Lecture Notes: Changing a Minibinder One Step at a Time

The target is a putative pre-16S rRNA nuclease from Aeriscardovia sp., possibly a single domain of the full protein.

Target sequence: MKCMGVDLGKRRIGLALGESESLMAWPLRTVEAGGDPFFALDEVSEIAIEEGVGLVAVGLPLNMDGSFGPSARAALRWKEAFEKMVPCRVETADERLTTLSAHRELESMGMRANRHMRVVDQLSAVMILQSAMERERGRKSAGSGQ
Starting binder sequence: NLLDFLLDLIKRFLEGAPKIKNPKKASDRLWKALLELAEDADDEERERAIRILEILLEEAKKYSEKDQRFVRRFIERAIREIKKLLQ

A model of the two together, with the target as the first chain:
Amino acid sequence: MKCMGVDLGKRRIGLALGESESLMAWPLRTVEAGGDPFFALDEVSEIAIEEGVGLVAVGLPLNMDGSFGPSARAALRWKEAFEKMVPCRVETADERLTTLSAHRELESMGMRANRHMRVVDQLSAVMILQSAMERERGRKSAGSGQ
Amino acid sequence: NLLDFLLDLIKRFLEGAPKIKNPKKASDRLWKALLELAEDADDEERERAIRILEILLEEAKKYSEKDQRFVRRFIERAIREIKKLLQ
Repeated sequence: MKCMGVDLGKRRIGLALGESESLMAWPLRTVEAGGDPFFALDEVSEIAIEEGVGLVAVGLPLNMDGSFGPSARAALRWKEAFEKMVPCRVETADERLTTLSAHRELESMGMRANRHMRVVDQLSAVMILQSAMERERGRKSAGSGQ
Repeated sequence: NLLDFLLDLIKRFLEGAPKIKNPKKASDRLWKALLELAEDADDEERERAIRILEILLEEAKKYSEKDQRFVRRFIERAIREIKKLLQ
């Protein structure tokens, strides 16, 4: 099953593509959001439809204690709007379960121009997607009655 | 660091390439990501990346000949381009 990962940002949205059978994910592209990720809803939806994905994983930036902050609430609102625009299943992926927060902290100190920021967004989406695909494989194994 | 993450991702991709339906698109994206991070890296990190890629090339000798050709094309191109960034 082809899958897509989404790393939401105010200025840019990072996208990754993958295959759940191989558990492989790779960077896809960065979408400009212009200060509000809702401006990119149509473009990200078109990409998901064109790629023919069966699952989209949207990053959920929970606080480290597991509580919902403003960023996590915004991600849920975006996810809810997005799932009405695509024919596939849309899920959130807990960003605390990835190496994403550690990489963001380290890389923010050394990043150069906007081009390098775009690859970081895409690799962040890869990490989100890897977590979601591992969960999907575990769910299919447990739910053998498919 | 992010370069180390990407190199590990490339290793897993090269090991799993026969099972991916369209590995060329994925390899092009991984290639572009690697070059962009290498442009931001210092020469010590670039040389370490080259050493890791050389190890992956040697490990690929146990693949089928078809898979070895794919792996060699990717890795040799990557090493060549990263070497251009060294002074």

The structures described here, and the effect of every sequence change, were computed by a structure prediction model and judged from its own confidence in the interface; nothing was measured in the laboratory.

1. The first step combined L2K + L9F + A26V. In the starting binder, L2 and L9 both sat on helix 1. L2 lay against H103, E107 and V120 of the target, and its backbone hydrogen-bonded to E107, while L9 rested on the target's V126. A26, on helix 2, sat against the target's W26. According to the prediction, the L2K + L9F + A26V variant binds the target far worse than the starting design, which therefore remained the best design so far. The model could not place this variant with confidence, so there were no new contacts to read. One possible reason is that the mutations put a charge beside V120 and bulkier side chains against V126 and W26, but the three were made together and cannot be separated.

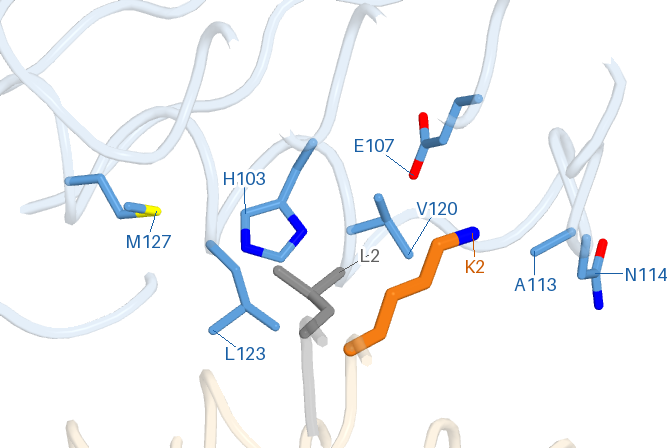
Close-up of L2K, with the old side chain in gray, the new one in orange and target residues, including H103, E107 and V120, in blue. Here and below, any dashes link polar atoms that lie close in one sampled model; some don't hold up in repeat predictions, and the text doesn't count them.

2. The next step was L9M + I20R + A26M, again made from the starting design. L9 touched the target's V126, I20 in the loop after helix 1 covered the target's M24, and A26 met W26. Carrying L9M + I20R + A26M, the binder was predicted to attach to the target far less firmly, and the best design so far did not change. Once more the predicted placement was too uncertain to give contacts. Arginine brings a positive charge to a spot where isoleucine had met a nonpolar methionine, which may have contributed, though the step does not single it out.

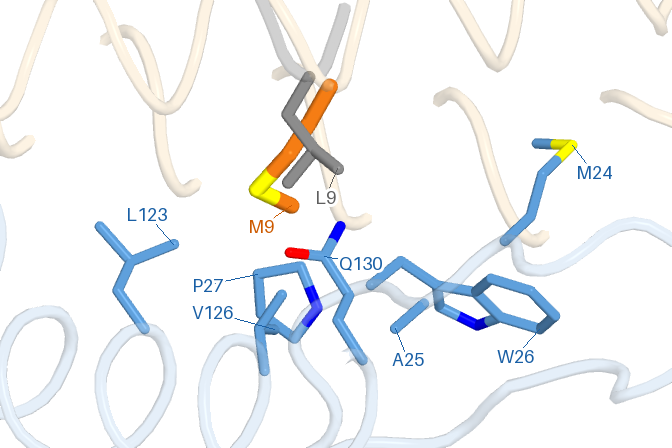
Close-up of L9M, with target residues including M24, W26, L123 and V126.

3. This step joined N1S + G16K + D40S. N1, at the start of the chain, only grazed H103 and E107 of the target. G16, near the end of helix 1, had no lasting contact. D40, on helix 2, formed a salt bridge with the target's R112. The verdict on N1S + G16K + D40S was improved predicted binding, so all three mutations were carried forward. The side chain of K16 now hydrogen-bonded to the backbone of the target's S22 and lay along M24. S40 gave up the salt bridge and rested on H116, S1 still brushed H103, and the binder's K21 gained contact with E19. A plausible reason is that lysine supplied a long, polar-tipped side chain where glycine had none, although the share of each mutation is unknown.

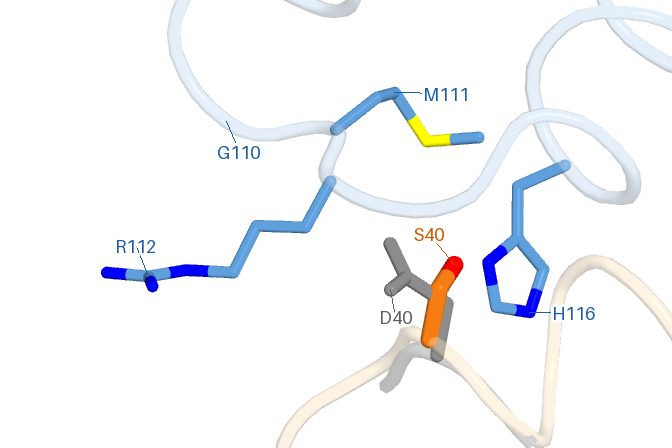
Close-up of D40S, with target residues G110, M111, R112 and H116.

4. The mutations here were L2F + L37G. In the best design so far, L2 contacted H103, E107, V120 and L123 of the target, and L37, on helix 2, contacted V119 and L123. Following L2F + L37G, the binder–target complex showed severely impaired predicted binding, and the previous design was kept. No reliable arrangement emerged from the model. Glycine has no side chain with which to cover V119 and L123, a likely weakness, but the larger ring at position 2 may also have mattered.

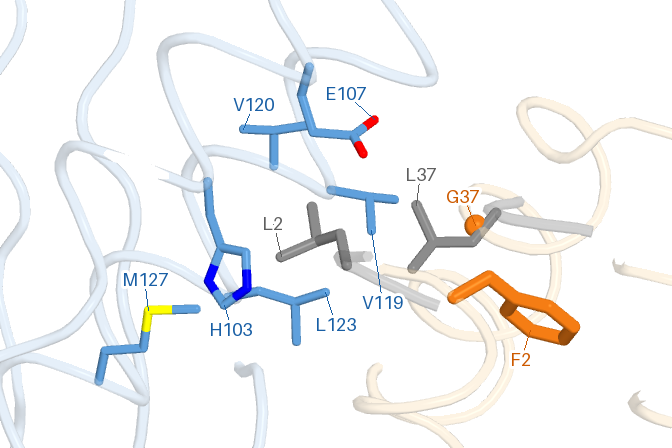
Close-up of L2F and L37G, laid onto the earlier design's pose, with target residues including H103, V119, V120 and L123.

5. This step tested L6W + L30F. L6, on helix 1, made only light contact with the target's L123, whereas L30, on helix 2, lay against W26 and P27. Swapped into the best design so far, the L6W + L30F change was predicted to impair binding to the target greatly, and it was not kept. F30 held W26 and P27 and added M24, and W6 still skimmed L123, but the binder as a whole had moved. F5 reached A102 and L123 while losing V126, L9 also lost V126, and L2 lost L123. The two large aromatic side chains may have been too bulky for the earlier fit; more contact at position 30 did not make a better interface.

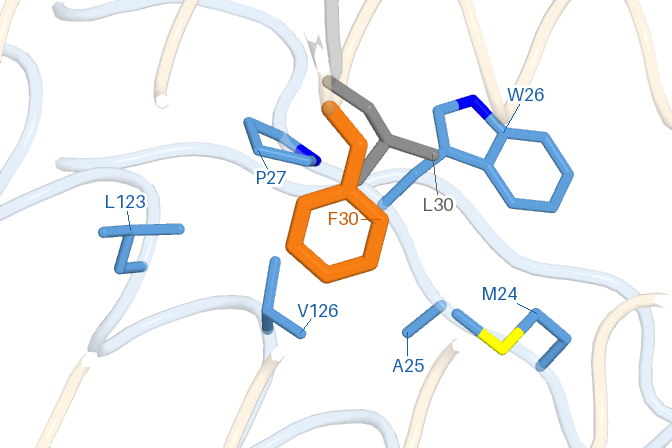
Close-up of L30F, with target residues including M24, W26 and P27.

6. Next came F13K + L37F. F13, on helix 1, lay against the target's M24, and L37 lay against V119 and L123. According to the prediction, the F13K + L37F variant binds the target far worse than the best design so far, which stayed in place. The model gave no dependable contacts for either new residue. Lysine replaces a nonpolar ring with a charge beside M24, a reasonable suspect, but L37F was changed at the same time.

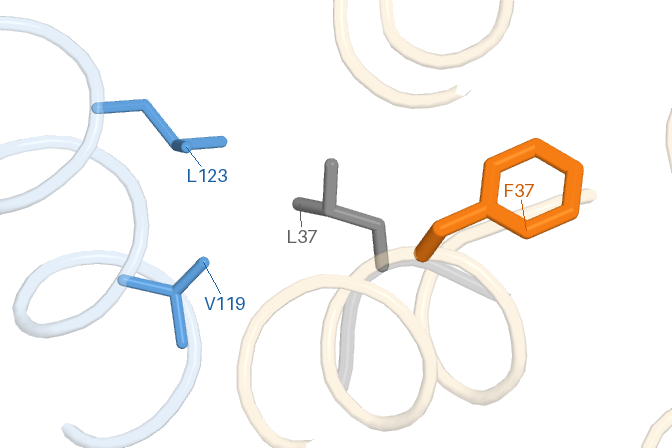
Close-up of L37F, laid onto the earlier design's pose, with target residues V119 and L123.

7. This step paired I20K + L37A. I20 covered the target's M24 from the loop, and L37 again met V119 and L123. Carrying I20K + L37A, the binder was predicted to attach to the target far less firmly, so neither mutation was retained. The interface could not be modelled with confidence. The likely cost is nonpolar contact, since one side chain became charged and the other became much smaller.

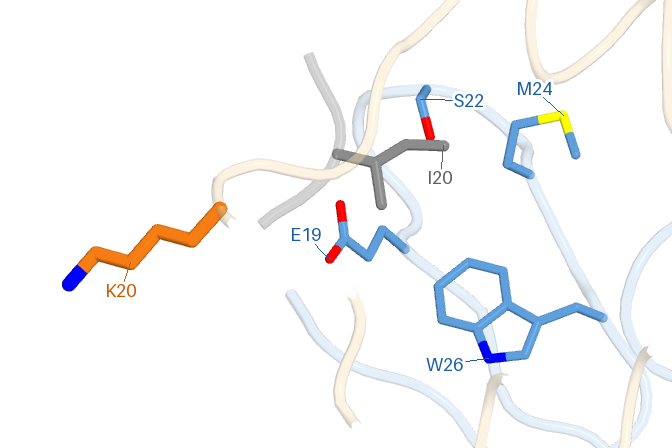
Close-up of I20K, laid onto the earlier design's pose, with target residues E19, S22, M24 and W26.

8. The mutations were R12K + R29N. R12, on helix 1, lightly touched the target's M24 and Q130. R29, on helix 2, lay along W26, P27 and L28, and its side chain hydrogen-bonded to the backbone of L28. The verdict on R12K + R29N was essentially unchanged predicted binding, and the best design so far was left as it was. The shorter N29 side chain hydrogen-bonded to the backbone of P27 and L28 and still touched P27, while K12 kept a light contact with M24. Elsewhere the binder's E39 formed a salt bridge with R115, and K21 lost its contact with E19. Asparagine's polar side chain could apparently stand in for arginine's here.

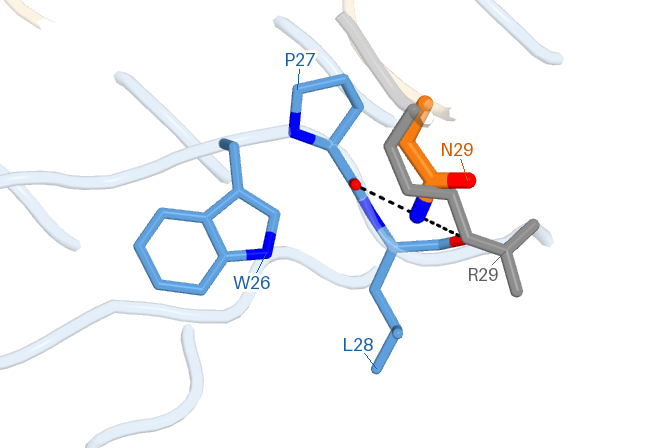
Close-up of R29N, with target residues W26, P27 and L28.

9. This step made N22L + E36M. N22, in the loop, grazed the target's E19. E36, on helix 2, rested on V119, and its backbone hydrogen-bonded to H116. Following N22L + E36M, the binder–target complex showed severely impaired predicted binding, and the previous best was retained. The model settled on no trustworthy placement. Both mutations exchanged polar side chains for nonpolar ones near polar or charged target residues, which may be the reason, but their effects cannot be split.

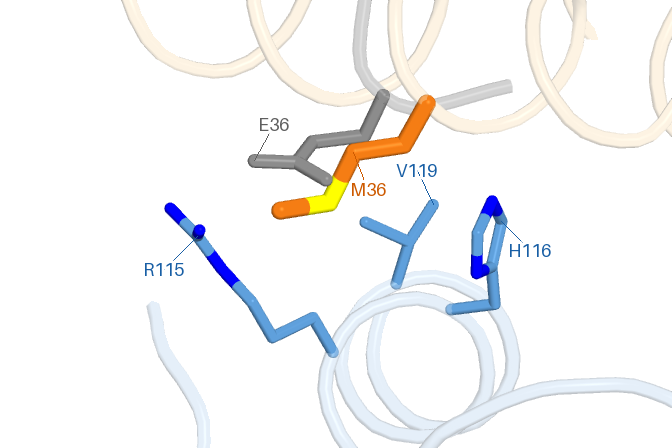
Close-up of E36M, with target residues R115, H116 and V119.

10. Here L6M + F13K were introduced. L6 touched the target's L123 only lightly, while F13 sat against M24. Swapped into the best design so far, the L6M + F13K change was predicted to impair binding to the target greatly, and it was dropped. Again, the contacts could not be read reliably. F13K had now appeared in two strongly unfavorable combinations, consistent with a charge being unwelcome beside M24, though it was never tested alone.

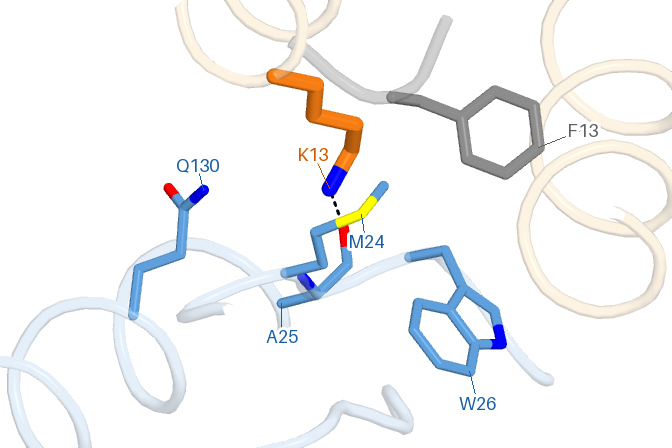
Close-up of F13K, with target residues M24, A25, W26 and Q130.

11. This step combined F13Y + K16L. F13 lay on the target's M24. K16 also touched M24, and its side chain hydrogen-bonded to the backbone of S22. According to the prediction, the F13Y + K16L variant binds the target about as well as the best design so far, which was kept. Y13 and L16 both stayed against M24, but the bond to S22 was gone. In its place, E36 formed a salt bridge with the target's R115 and S40 hydrogen-bonded to H116. Tyrosine keeps an aromatic ring at position 13, which may be why it was tolerated.

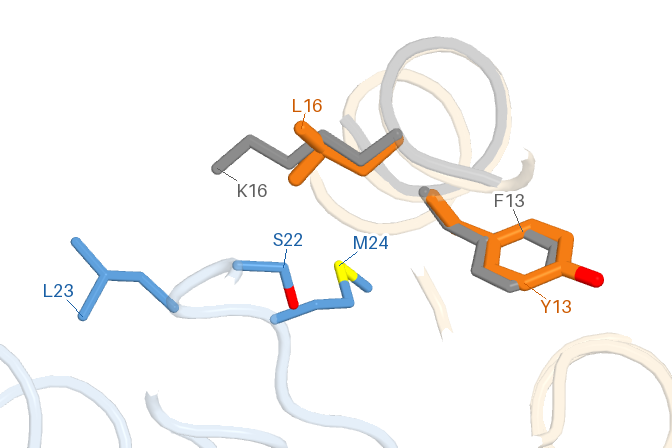
Close-up of K16L and F13Y, with target residues S22, L23 and M24.

12. The mutations were F5M + K21R. F5, on helix 1, lay against the target's V126 and M127. K21, in the loop, touched E19, and its backbone hydrogen-bonded to the same residue. Carrying F5M + K21R, the binder was predicted to attach to the target with about equal firmness, and neither mutation was carried forward. M5 kept M127 but lost V126. R21 kept both links to E19 and added a salt bridge with the target's E21. Methionine is still nonpolar and arginine still positive, so the basic chemistry at both positions was preserved.

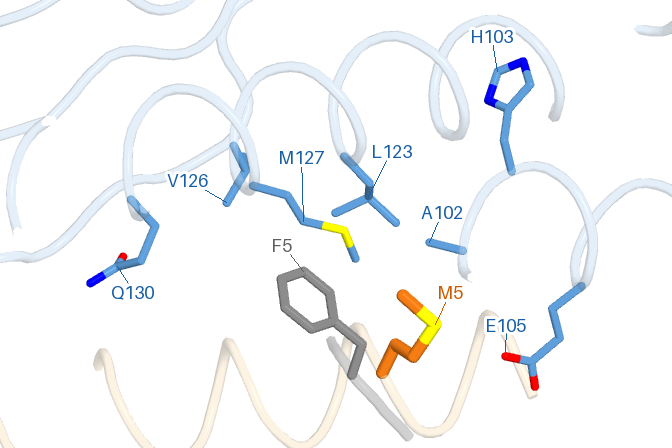
Close-up of F5M, with target residues including H103, L123, V126 and M127.

13. This step paired L2A + R29N. L2 lay against H103, E107, V120 and L123 of the target. R29 touched W26, P27 and L28, with its side chain hydrogen-bonded to the backbone of L28. The verdict on L2A + R29N was improved predicted binding, and both mutations entered the best design so far. A2 touched only E107, and its backbone hydrogen-bonded there. N29 rested on W26, and its side chain hydrogen-bonded to the backbone of P27. F5 also reached L123, K21 formed a salt bridge with E21, and the backbone of N22 hydrogen-bonded to E19. The smaller alanine may have let the helix settle better, but the step does not separate the two mutations.

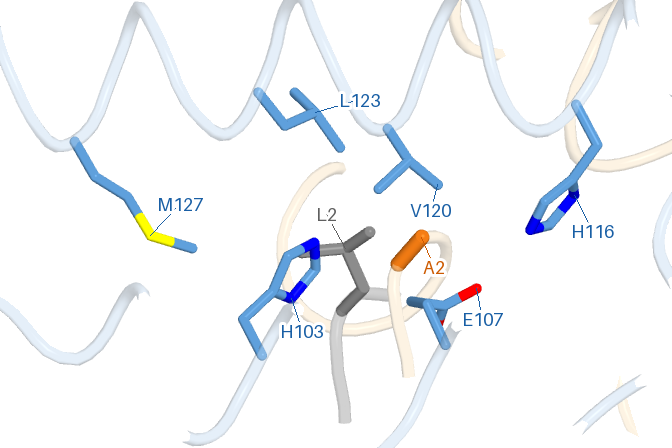
Close-up of L2A, with target residues including H103, E107, V120 and L123.

14. Three mutations were made, L9I + A41S + R73E. L9 touched the target's M24 and V126, A41 in the loop after helix 2 grazed R112, and R73 on helix 4 had no lasting contact with the target. Following L9I + A41S + R73E, the binder–target complex showed roughly unchanged predicted binding, and the previous best was kept. I9 held V126 but not M24, S41 brushed R112 and H116, and E73 remained without contact. K16 gained a side-chain hydrogen bond to the backbone of L23, while F5 lost V126. Isoleucine is close to leucine in size and equally nonpolar, which fits the small effect.

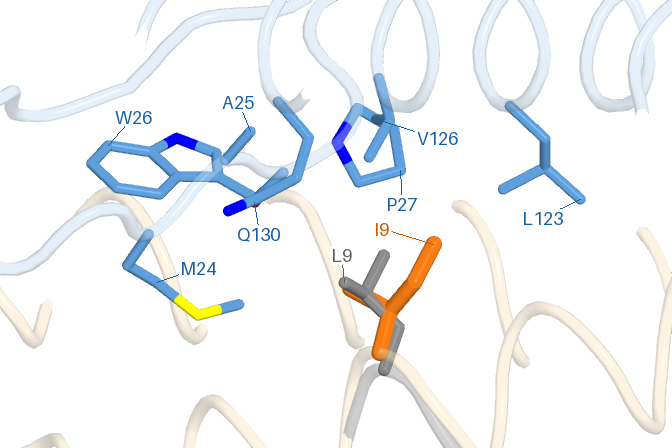
Close-up of L9I, with target residues including M24, W26, L123 and V126.

15. The next step was L9V + S40A. L9 met M24 and V126 of the target, and S40, on helix 2, both touched H116 and hydrogen-bonded to it. Swapped into the best design so far, the L9V + S40A change was predicted to impair binding to the target, so it was not adopted. V9 made only faint contact with M24, A25 and V126. A40 still touched H116 but without the hydrogen bond, and the backbone bond from N22 to E19 also disappeared. Valine is shorter than leucine and alanine cannot replace serine's polar group; either loss could have contributed.

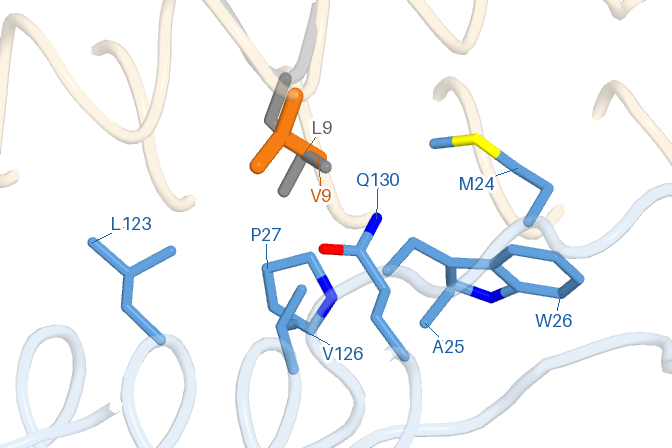
Close-up of L9V, with target residues including M24, A25 and V126.

16. This step tried A2L + R12V. A2 touched the target's E107, with a backbone hydrogen bond to it, and R12 lightly touched M24 and Q130. According to the prediction, the A2L + R12V variant binds the target worse than the best design so far, which did not change. L2 reached L106, V120 and L123 but lost its bond to E107, and V12 lay against M24. Meanwhile L6 lost L123, K16 lost M24 and K21 lost its packing against E19. The larger leucine may have disturbed the neighboring fit, though R12V could share the cost.

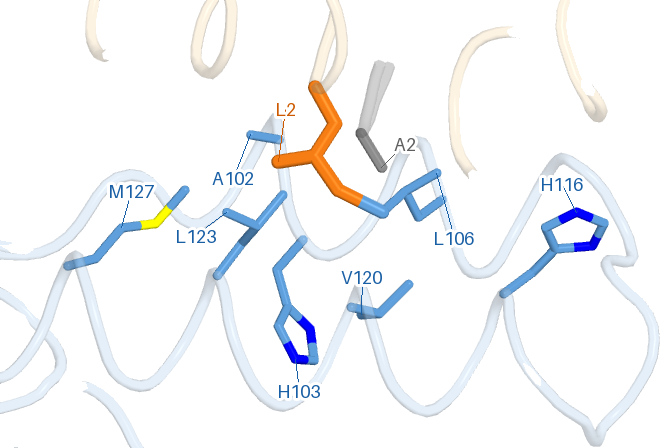
Close-up of A2L, with target residues including L106, V120 and L123.

17. The mutations were F5V + L30I. F5 lay against L123, V126 and M127 of the target, and L30 lay against W26 and P27. Carrying F5V + L30I, the binder was predicted to attach to the target with about equal firmness, and the best design so far was retained. V5 touched H103, L123 and M127, and I30 kept W26 but not P27. L9 picked up P27, and E36 formed a salt bridge with R115. Both replacements stayed nonpolar, which may explain why the exchange cost little.

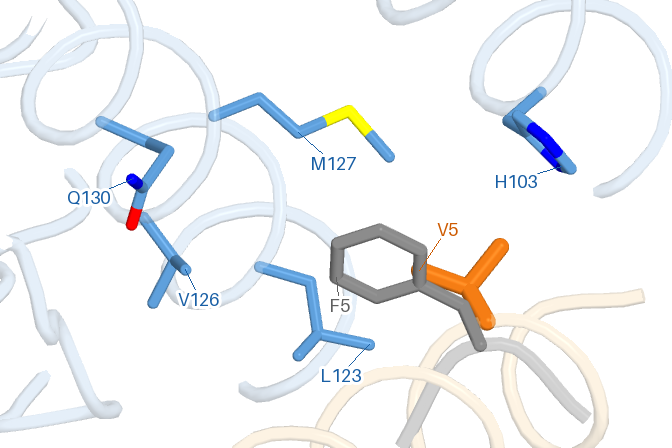
Close-up of F5V, with target residues H103, L123, V126, M127 and Q130.

18. This step joined A33Q + S40A. A33, on helix 2, only skimmed the target's P27 and V119, and S40 touched and hydrogen-bonded to H116. The verdict on A33Q + S40A was greatly reduced predicted binding, and neither mutation was kept. Q33 lay on P27 and hydrogen-bonded to the target's Q122, while A40 kept contact with H116 but lost its hydrogen bond. A2 lost its backbone bond to E107, F5 lost V126 and L6 lost L123. The longer glutamine may have disturbed a close fit despite its new bond, but S40A was present too.

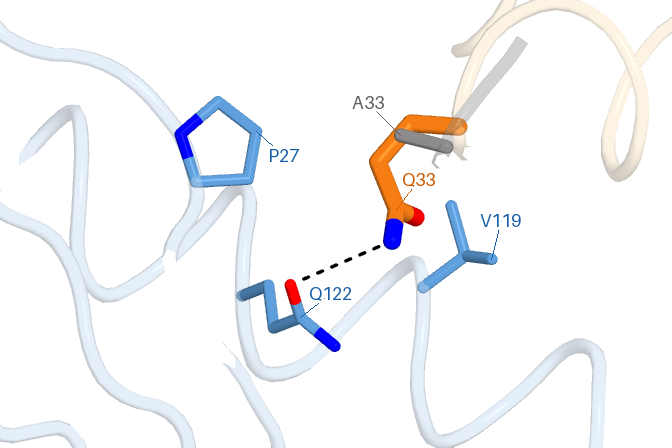
Close-up of A33Q, with target residues P27, V119 and Q122.

19. This step combined P23K + L34F. P23, at the start of helix 2, and L34, farther along it, had no lasting contact with the target. Following P23K + L34F, the binder–target complex showed improved predicted binding, and both mutations were carried forward. Neither new residue touched the target. Elsewhere, K16 added a side-chain hydrogen bond to the backbone of L23, and N22 added one from its side chain to E19 and rested on W26. L6 lost L123, L9 lost M24 and K21 lost its packing against E19. These mixed changes do not clearly explain the gain; an effect within the binder itself is possible but not shown.

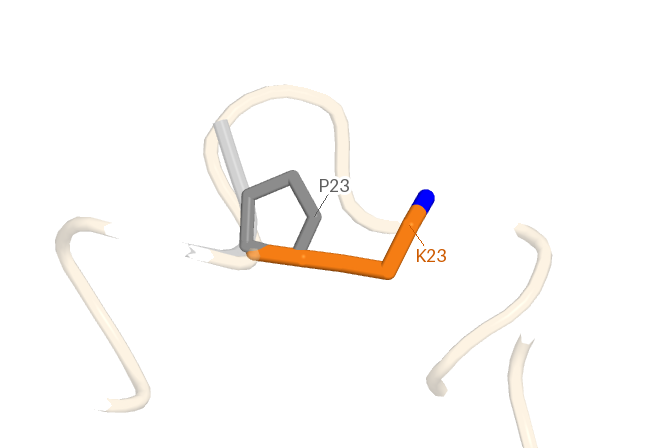
Close-up of P23K, with no target residue near enough to be drawn.

The design from this last step was the best overall, and its binding was predicted to be far better than that of the starting design. It carries N1S, L2A, G16K, P23K, R29N, L34F and D40S.

Final binder sequence: SALDFLLDLIKRFLEKAPKIKNKKKASDNLWKAFLELAESADDEERERAIRILEILLEEAKKYSEKDQRFVRRFIERAIREIKKLLQ

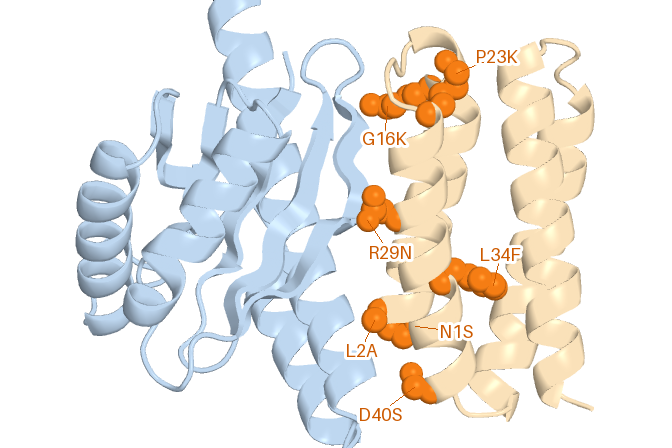
The whole final complex, with the target in pale blue, the binder in pale orange and the side chains that differ from the start as orange spheres.

What does this target want from a binder? The predictions favor a nonpolar core built from helices 1 and 2. F5, L9 and F13 face the target's M24, L123, V126 and M127, while A26, L30 and L37 meet W26, P27, H116 and V119. Position 5 tolerated methionine and valine, position 9 accepted isoleucine better than valine, and position 13 accepted tyrosine. Position 30 tolerated isoleucine. Position 2 seems to favor a small alanine, with its backbone bonded to E107.

Around that core, polar side chains appear useful. K21 suits the acidic E19 and E21, K25 pairs with E51, and E36 pairs with R115. N29 sits well beside W26, P27 and L28, and S40 can hydrogen-bond to H116. K16 can bond to the backbone of S22 and L23, although leucine was tolerated there alongside F13Y.

The predictions advise against a positive charge at positions 13 and 20, bulkier side chains at position 26, and replacing L37 with glycine, alanine or phenylalanine. Each of these was seen only in combination, so they are cautions rather than proven rules. The same doubt applies to losing the polar groups at positions 22, 36 and 40. Finally, P23K + L34F shows that positions away from the target can matter to the prediction, even when the contacts do not say why.